# Side-chain review of a minibinder against a putative redox protein

The target was a putative redox protein from Negativicutes, possibly a single domain of it: MLSAVLNMSNPVQLTAIPSRASLLQAVIHRPVQDNGRTLIMSHGFRGSKDGSGKAVRLAEMAAEIGFTAVRYDFTPGQSLSMQVAELTSVIAFCRQHTGEQIILLGRSMGGCASLVCAAADPSIEGLALWATPCNLTETFQLALGKDYALLEQGERLKLNDSYGILELKPEFIRDFAKHDLLHSMRSLAERRIPVLVLYGTADEVVPIRQARLLYETAVQPKTFVQIDGGDHQFTQHGVLAADAVTKWLTDNFLE

The starting design was a minibinder of 63 residues: MSERAQELYEAMLEIYKLYVDDDGDEGLTDEILRRLMKNFFASFGFTDEEFDEAFEKLAEYRR

The two are predicted to dock like this:
């Protein structure tokens, strides 16, 4: 049971990825017919490697078309800089244990981490941004509402909602200034790697102008997919989003 | 040791080997390693007794 799941030859495998002072839970989906590429999937704020089933479904779809798909959990409540450090460890692990041809997919804040890592690592071959902000201050002001001011004032913020309990330190928002996400996107320009920007028109915390700025800043090959009526969580549009990602993977890496 | 605790130990050992291979063993005390393993396995439903038995066996392996 547990030992069989940890066996590296298992097509769906739970593993641990060391990252500084943490062990990150990860699941590797190995394809029957390996196309040589690894898709690393980074979840968003309050999310998990499972994505309420959406990340599992997308990983299964990617494996069906030949990608090794890797889903992992960030350490909860960390700043973007710490998420970048954790994703860097995941990239290194995957190069050693799954393959060297790596594509990053990130949802929301996980997309911010993916963009920063892609900008810093010239060996990354593609980047998919799903509901990803380029202005984290605006997005978290919208997401946290009045409570954002508590963090600005230097107070800790305890969230207790349907996602569970999470405590944020003021450093969480102070870290946003360390990252110029549009500059990161510009730095990809000479590499000409495929970029996907995927957005829902009803996103309540990432205004569509942020997605447009990311897309306009990217260079070809680039793809913009707009899902009519999609909210930030893709509550009723997860299948459409997964189909769009799968089509992007096929169009850019399989032909 | 119970069958569940033995299975947990074997998983801990595999994770420990991955950790050492990637990051080395320097500065990795039993206290730090125990915390890492406790956090990793928190969602798997092992009892404190099962965890303690498995971790003690891992600590013996490290000696």
């Amino acid at each position: 049971m547990l030992s069989a799941v940890l066996n590296m030859s298992n097509p769906v495998q739970l593993t641990a990825i060391p990252s500084r002072a943490s062990l990150l839970q990860a699941v590797i989906h190995r394809p029957v017919q390996d196309n040589g590429r690894t898709l690393i999937m980074s979840h968003g704020f309050r999310g998990s490697k499972d994505g309420s089933g959406k990340a599992v479904r997308l990983a299964e779809m990617a494996a069906e078309i030949g990608f090794t798909a890797v889903r992992y959990d960030f350490t909860p409540g960390q700043s973007l800089s710490m998420q970048v450090a954790e994703l860097t460890s995941v990239i290194a692990f995957c190069r050693q244990h799954t393959g060297e041809q790596i594509i990053l997919l990130g949802r929301s804040m996980g997309g911010c981490a993916s963009l920063v890592c892609a900008a810093a690592d010239p060996s990354i071959e593609g980047l998919a941004l799903w509901a990803t902000p380029c202005n984290l201050t605006e997005t978290f002001q919208l997401a946290l509402g009045k409570d954002y001011a508590l963090l600005e004032q230097g107070e800790r913020l305890k969230l207790n909602d349907s996602y569970g309990i999470l405590e944020l330190k003021p450093e969480f928002i102070r870290d946003f200034a360390k990252h110029d996400l549009l500059h990161s996107m510009r730095s990809l320009a000479e590499r000409r790697i495929p970029v996907l920007v995927l957005y829902g028109t009803a996103d309540e915390v990432v205004p569509i102008r942020q997605a447009r700025l990311l897309y306009e800043t990217a260079v070809q090959p680039k793809t913009f997919v707009q899902i009519d009526g999609g909210d930030h969580q893709f509550t009723q549009h997860g299948v459409l989003a997964a189909d769009a990602v799968t089509k992007w993977l096929t169009d850019n890496f399989l032909e | 040791m119970s069958e569940r605790a033995q299975e947990l130990y074997e998983a801990m050992l595999e994770i420990y080997k991955l950790y050492v291979d990637d990051d080395g063993d320097e500065g990795l005390t039993d206290e730090i390693l125990r915390r890492l393993m406790k956090n990793f396995f928190a969602s798997f439903g092992f009892t404190d007794e099962e965890f303690d038995e498995a971790f003690e066996k891992l600590a013996e392996y490290r000696r």

The site comprised the target's N-terminal loop, strands carrying Leu14 to Ser19 and Ser22 to Gln25, the turn between them, and a neighboring helical face from Ser89 to His97. The binder faced it with two helices and a loop. All structures and effects on binding described here were computed, and none was measured.

Each trial placed one mutation in the baseline, meaning the best design up to that point.

## The binder's helices and loop

Trial 1 changed arginine 35 to glutamate in helix 2, where the arginine only grazed the target's Ala21. The charge reversal was predicted to be harmless but brought no gain, so the baseline stayed. The variant could not be placed reliably on the target, though the outcome suggested that charge mattered little here.

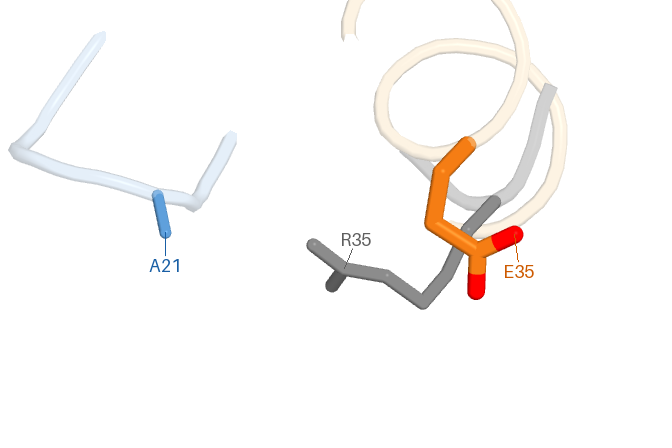
Arginine 35 to glutamate near target Ala21, with the old side chain in gray, the new one in orange and the target in blue. Only one of the repeated predictions is pictured each time, with dashes for its possible hydrogen bonds; some don't hold up in repeat predictions, and the text doesn't count them.

In trial 2, the mutation was alanine 11 to glutamine, at a helix 1 position resting against the target's Leu2. The calculation disfavored it. No dependable pose emerged, but a longer, polar side chain may have been hard to fit so close to the target's N-terminal loop.

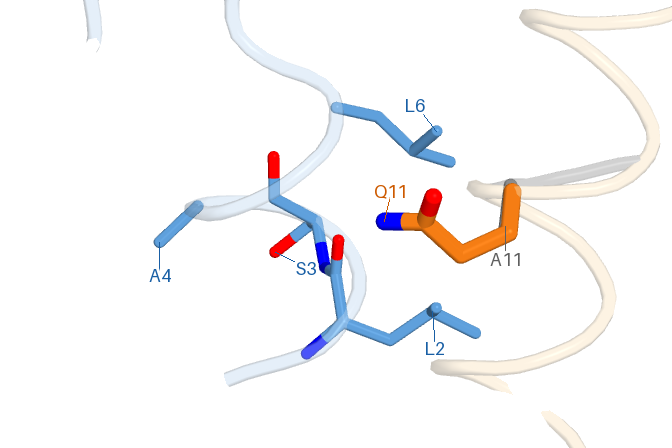
Alanine 11 to glutamine, overlaid on the earlier design's pose, with target Leu2, Ser3, Ala4 and Leu6.

Trial 3 converted aspartate 21 to glutamine in helix 1, where the aspartate had no consistent partner on the target. By the model, this variant was less likely to bind. Its placement was uncertain, so contacts could not explain the result; the loss of negative charge was one possible cause.

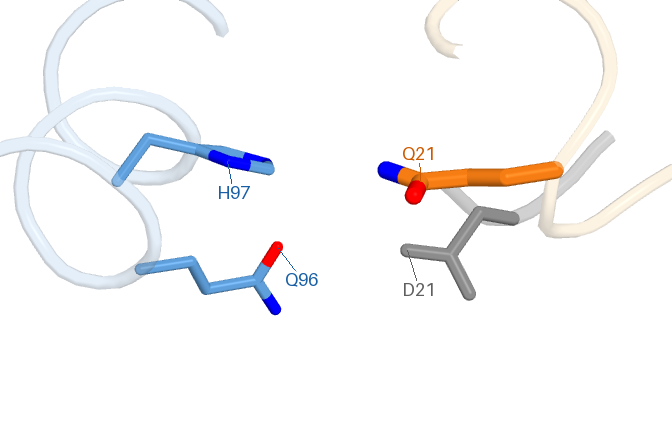
Aspartate 21 to glutamine beside target Gln96 and His97.

The binder's loop met the target's Leu2 at the position altered in trial 4, phenylalanine 46 to methionine. The calculation was indifferent, and phenylalanine was retained. The new contacts remained unresolved, but a flexible hydrophobic side chain appeared to serve about as well as the ring.

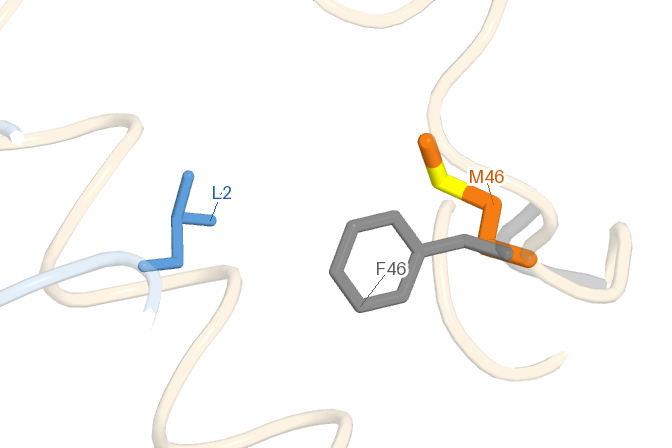
Phenylalanine 46 to methionine, superimposed on the earlier design's pose near target Leu2.

Trial 5 took phenylalanine 40 to tryptophan in helix 2. The phenylalanine lay against the target's Ala16, Leu23 and Gln25, and its backbone hydrogen-bonded to Gln25. The variant was about as likely to bind, by the model, and was not kept. It adopted a different pose, with tryptophan against target Glu64, so the tie did not show that the larger ring fitted the original site.

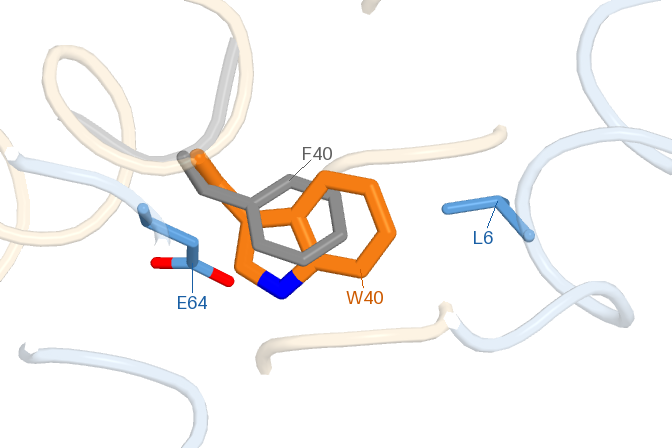
Phenylalanine 40 to tryptophan, with the old binder overlaid on the new pose and target Leu6 and Glu64 drawn.

Trial 6 changed leucine 18 to phenylalanine in helix 1, where leucine brushed the target's Thr15, Ala16, Pro18 and His97. Binding was predicted to be weaker. Without a trustworthy pose the cause stayed open, although a rigid ring may have been too bulky for the space between the target's strand and helix.

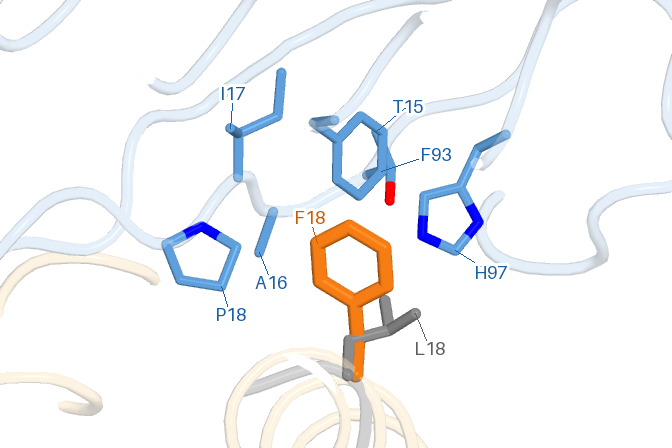
Leucine 18 to phenylalanine, placed on the earlier design's pose among target Thr15 to Pro18, Phe93 and His97.

In trial 7, leucine 36 to glutamine replaced a helix 2 side chain that sat on the target's Ser22 and Leu23. This was predicted to be harmful. The model settled on no clear arrangement, but a polar amide would plausibly have covered the hydrophobic Leu23 less well than leucine did.

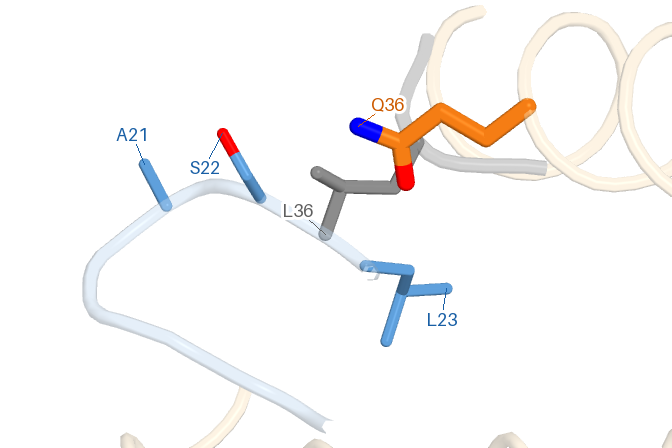
Leucine 36 to glutamine next to target Ala21, Ser22 and Leu23.

## The end of helix 1

Trial 8, still on the starting design, changed aspartate 22 to alanine. The aspartate made only glancing contact with the target's Pro18, Phe93, Gln96 and His97. The calculation strongly favored the mutation, and this variant became the baseline. Ala22 packed against target Pro18, while binder Ile15 gained contact with target Leu6 and binder Leu18 with target Phe93. A carboxylate is costly to strip of water beside nonpolar residues, so removing it probably let the helix seat better.

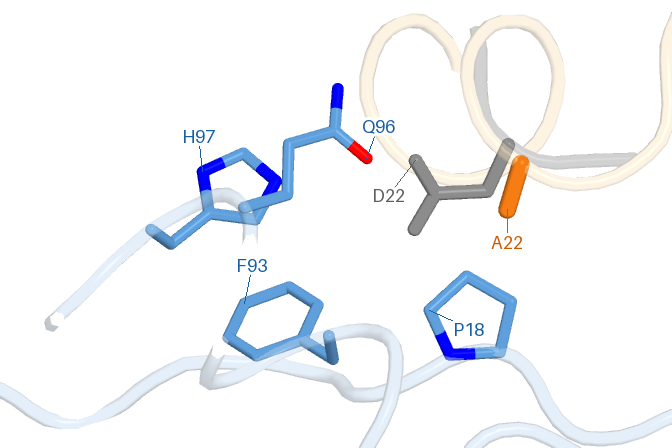
Aspartate 22 to alanine, with target Pro18, Phe93, Gln96 and His97.

Trial 9 changed aspartate 21 to glutamate. In the new baseline, the aspartate formed a hydrogen bond with the target's Gln96. The variant was predicted to bind more tightly, and Glu21 was carried forward with Ala22. The glutamate kept that bond, packed against Gln96 and also hydrogen-bonded to target His97. Its extra methylene likely supplied the reach. Glutamine, of similar length, had been disfavored, which hinted that charge mattered too, although that trial used a different baseline.

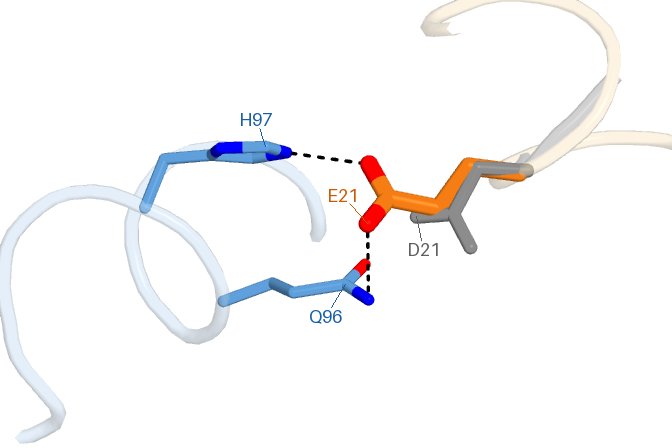
Aspartate 21 to glutamate facing target Gln96 and His97.

In trial 10, the mutation was aspartate 23 to tyrosine, where the aspartate skimmed the target's Pro18 and Arg20. It was predicted to be helpful and joined the baseline. The tyrosine lay along target Pro18, Ser19 and Arg20, with hydrogen bonds to the Pro18 backbone and to Ser89. Elsewhere, binder Leu18 gained target Pro18 as Ala22 lost it, binder Tyr19 bonded to the backbone of target Arg20, and binder Phe40 reached target Leu6. The broad ring probably covered surface that the short acid had left unused.

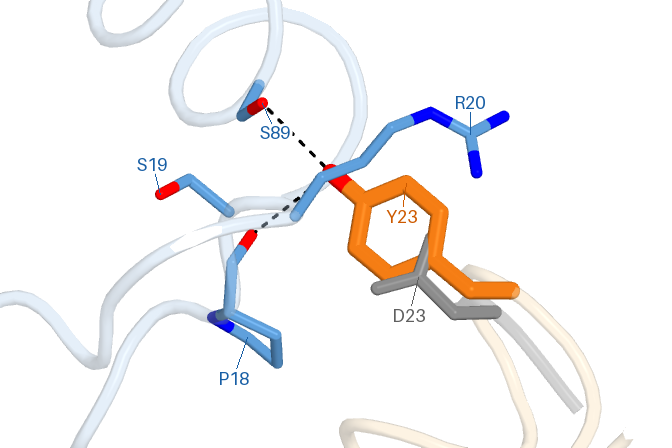
Aspartate 23 to tyrosine, with target Pro18, Ser19, Arg20 and Ser89.

## Helix 1 along the target's strands

Trial 11 enlarged leucine 18 to tryptophan, at a position that now rested on the target's Pro18 and Phe93. The model rated the variant less likely to bind. Tryptophan kept those partners and added His97, while binder Tyr19 and Phe46 picked up target Arg20 and Leu2, respectively. However, binder Ala11, Glu14 and Ile15 lost packing against the target's N-terminal loop. Extra bulk may have levered that part of the helix away, in keeping with the earlier result for phenylalanine.

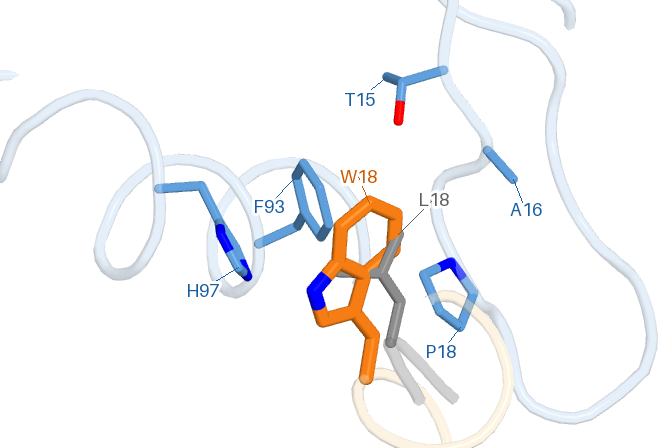
Leucine 18 to tryptophan among target Thr15, Ala16, Pro18, Phe93 and His97.

Trial 12 changed tyrosine 19 to tryptophan. The tyrosine touched the target's Pro18 and hydrogen-bonded to the backbone of Arg20. Predicted binding was about the same, and the baseline stood. Tryptophan spread over target Pro18, Ser19, Arg20 and Leu23, and binder Ala22 regained Pro18, but the hydrogen bond was gone. Wider packing may simply have offset that loss.

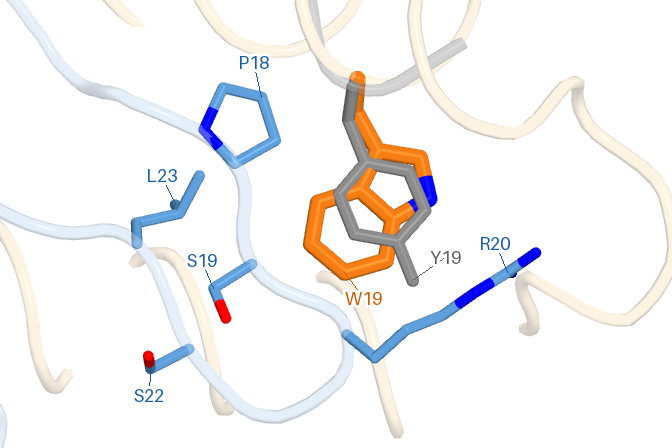
Tyrosine 19 to tryptophan, with target Pro18, Ser19, Arg20, Ser22 and Leu23.

In trial 13, isoleucine 15 to tryptophan altered a side chain nestled among the target's Leu6, Ala16 and Leu23. The variant was predicted to bind far more weakly. Tryptophan retained only Leu23; binder Ala11 also lost target Val5, and binder Leu18 lost target Pro18 and Phe93. New contacts from binder Tyr19, Ala22 and Tyr23 did not compensate. The indole was probably too large for this hollow and displaced the helix.

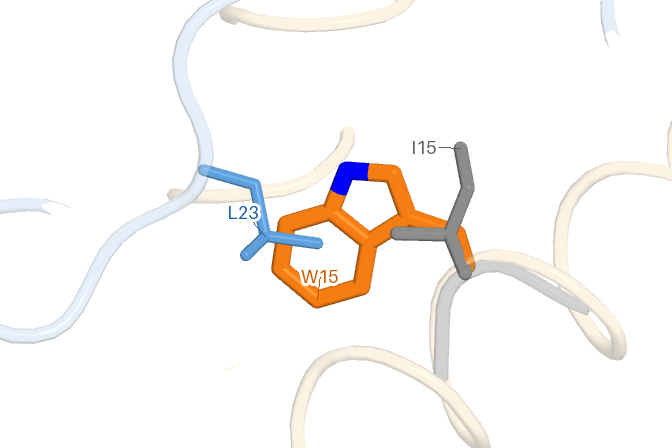
Isoleucine 15 to tryptophan near target Leu23, with the old binder superimposed on the new pose.

Trial 14 took tyrosine 23 to tryptophan, where tyrosine covered the target's Pro18 to Arg20 and bonded to Ser89 and the Pro18 backbone. The calculation favored neither, so tyrosine stayed. Tryptophan preserved the backbone bond and contact with Ser19 and Arg20, but gave up the Ser89 bond and packing on Pro18. Binder Glu14 and Phe44 also lost target Leu2 and Gln25, respectively. An aromatic face along the turn thus seemed more important than the bond to Ser89.

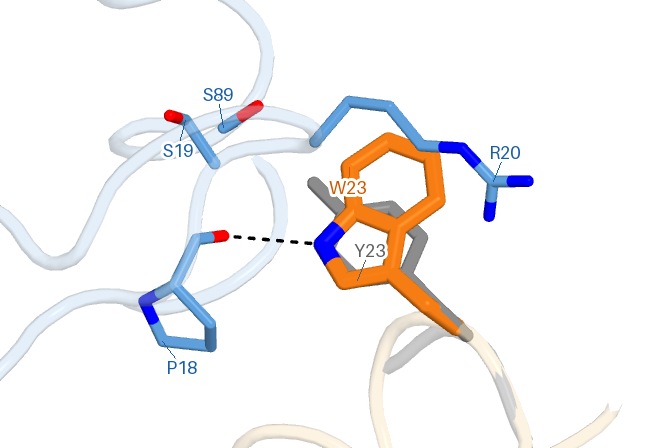
Tyrosine 23 to tryptophan beside target Pro18, Ser19, Arg20 and Ser89.

Trial 15 shortened isoleucine 15 to valine, again at the contact with the target's Leu6, Ala16 and Leu23. The mutation was predicted to be harmless, though it offered no advantage and was not adopted. Valine held Ala16 and Leu23 but lost Leu6, while binder Ala22 gained target Pro18 and binder Phe40 gained target Leu24. The hollow apparently tolerated slight underfilling much better than overfilling.

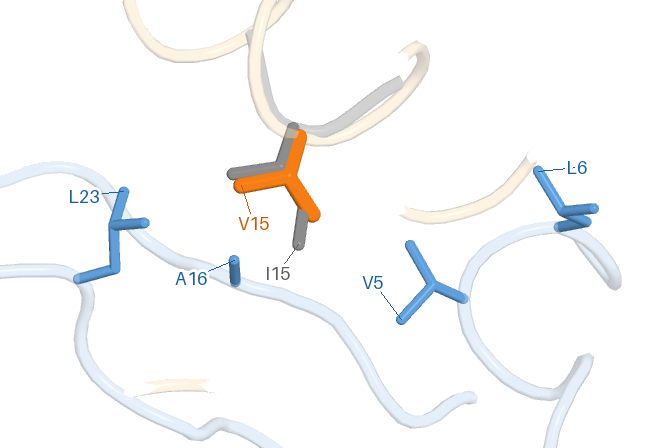
Isoleucine 15 to valine, with target Val5, Leu6, Ala16 and Leu23.

## The phenylalanines near target Gln25

Trial 16 changed phenylalanine 44 to isoleucine in the binder's loop, where the ring contacted the target's Val5, Leu14 and Gln25. It was disfavored by the calculation. Isoleucine made only a faint contact with target Leu2, and binder Glu14 lost its packing on that residue. The shorter, branched side chain probably could not span the gap between the target's N-terminal loop and strands.

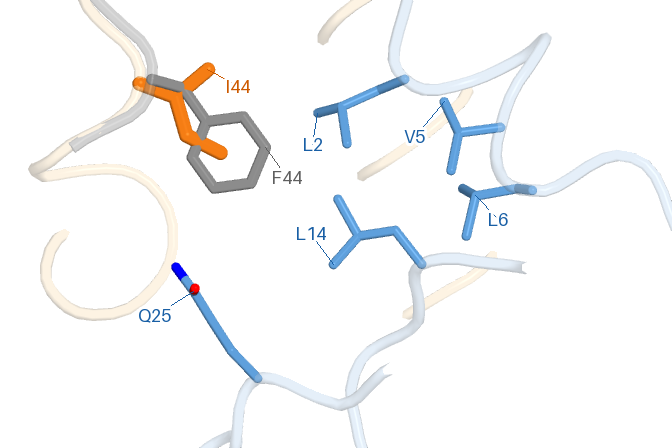
Phenylalanine 44 to isoleucine among target Leu2, Val5, Leu6, Leu14 and Gln25.

In trial 17, phenylalanine 40 to serine replaced a ring that lay across the target's Leu6, Ala16, Leu23 and Gln25. By the model, the variant was far less likely to bind. It had no reliable pose, but a small polar side chain would presumably have left this largely hydrophobic patch uncovered.

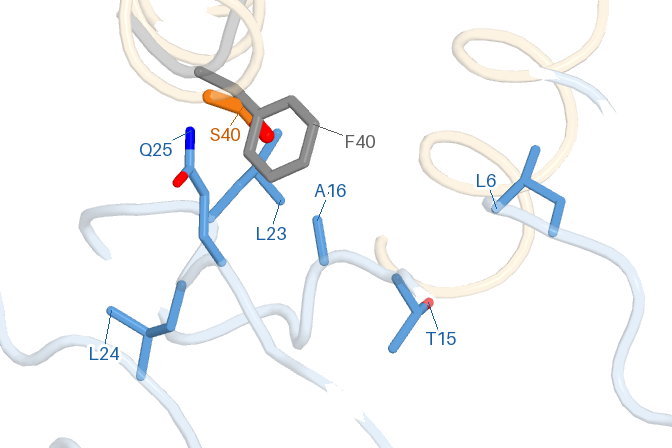
Phenylalanine 40 to serine, with target Leu6, Thr15, Ala16, Leu23, Leu24 and Gln25.

## The whole interface

The best design overall was the one from trial 10: MSERAQELYEAMLEIYKLYVEAYGDEGLTDEILRRLMKNFFASFGFTDEEFDEAFEKLAEYRR

It combined aspartate 21 to glutamate, aspartate 22 to alanine and aspartate 23 to tyrosine. The calculation favored it over the start by a wide margin, and its interface was predicted with confidence.

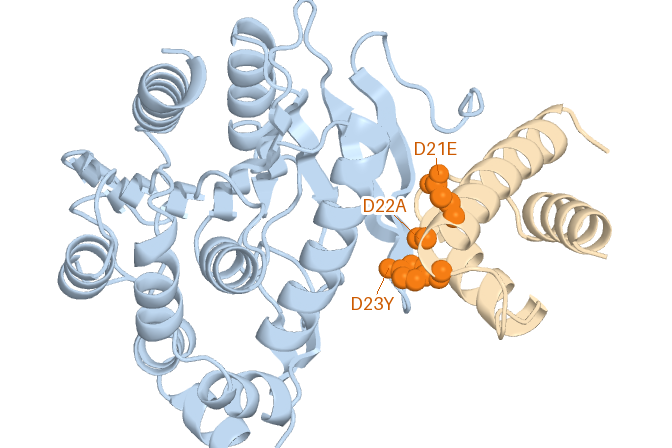
The final complex, with the target in pale blue, the binder in pale orange and the side chains that differ from the start as orange spheres.

The predictions favored a hydrophobic center, with binder Ile15 and Phe40 over the target's Leu6, Ala16 and Leu23, flanked by binder Leu18, Leu36 and Phe44. Position 15 suited isoleucine or valine, positions 18 and 36 suited leucine, and positions 40 and 44 suited an aromatic ring. A small residue was preferred at position 11, against the target's N-terminal loop.

At the end of helix 1, they favored glutamate at 21 to reach target Gln96 and His97, a small uncharged residue at 22, and tyrosine or tryptophan at 23 along target Pro18 to Arg20. Position 19 accepted either of those rings, and positions 35 and 46 each tolerated the one alternative tried. The choices to avoid, by the model, were aromatic bulk at 15 or 18, glutamine at 11, 21 or 36, aspartate at 22 or 23, and smaller replacements for the rings at 40 and 44.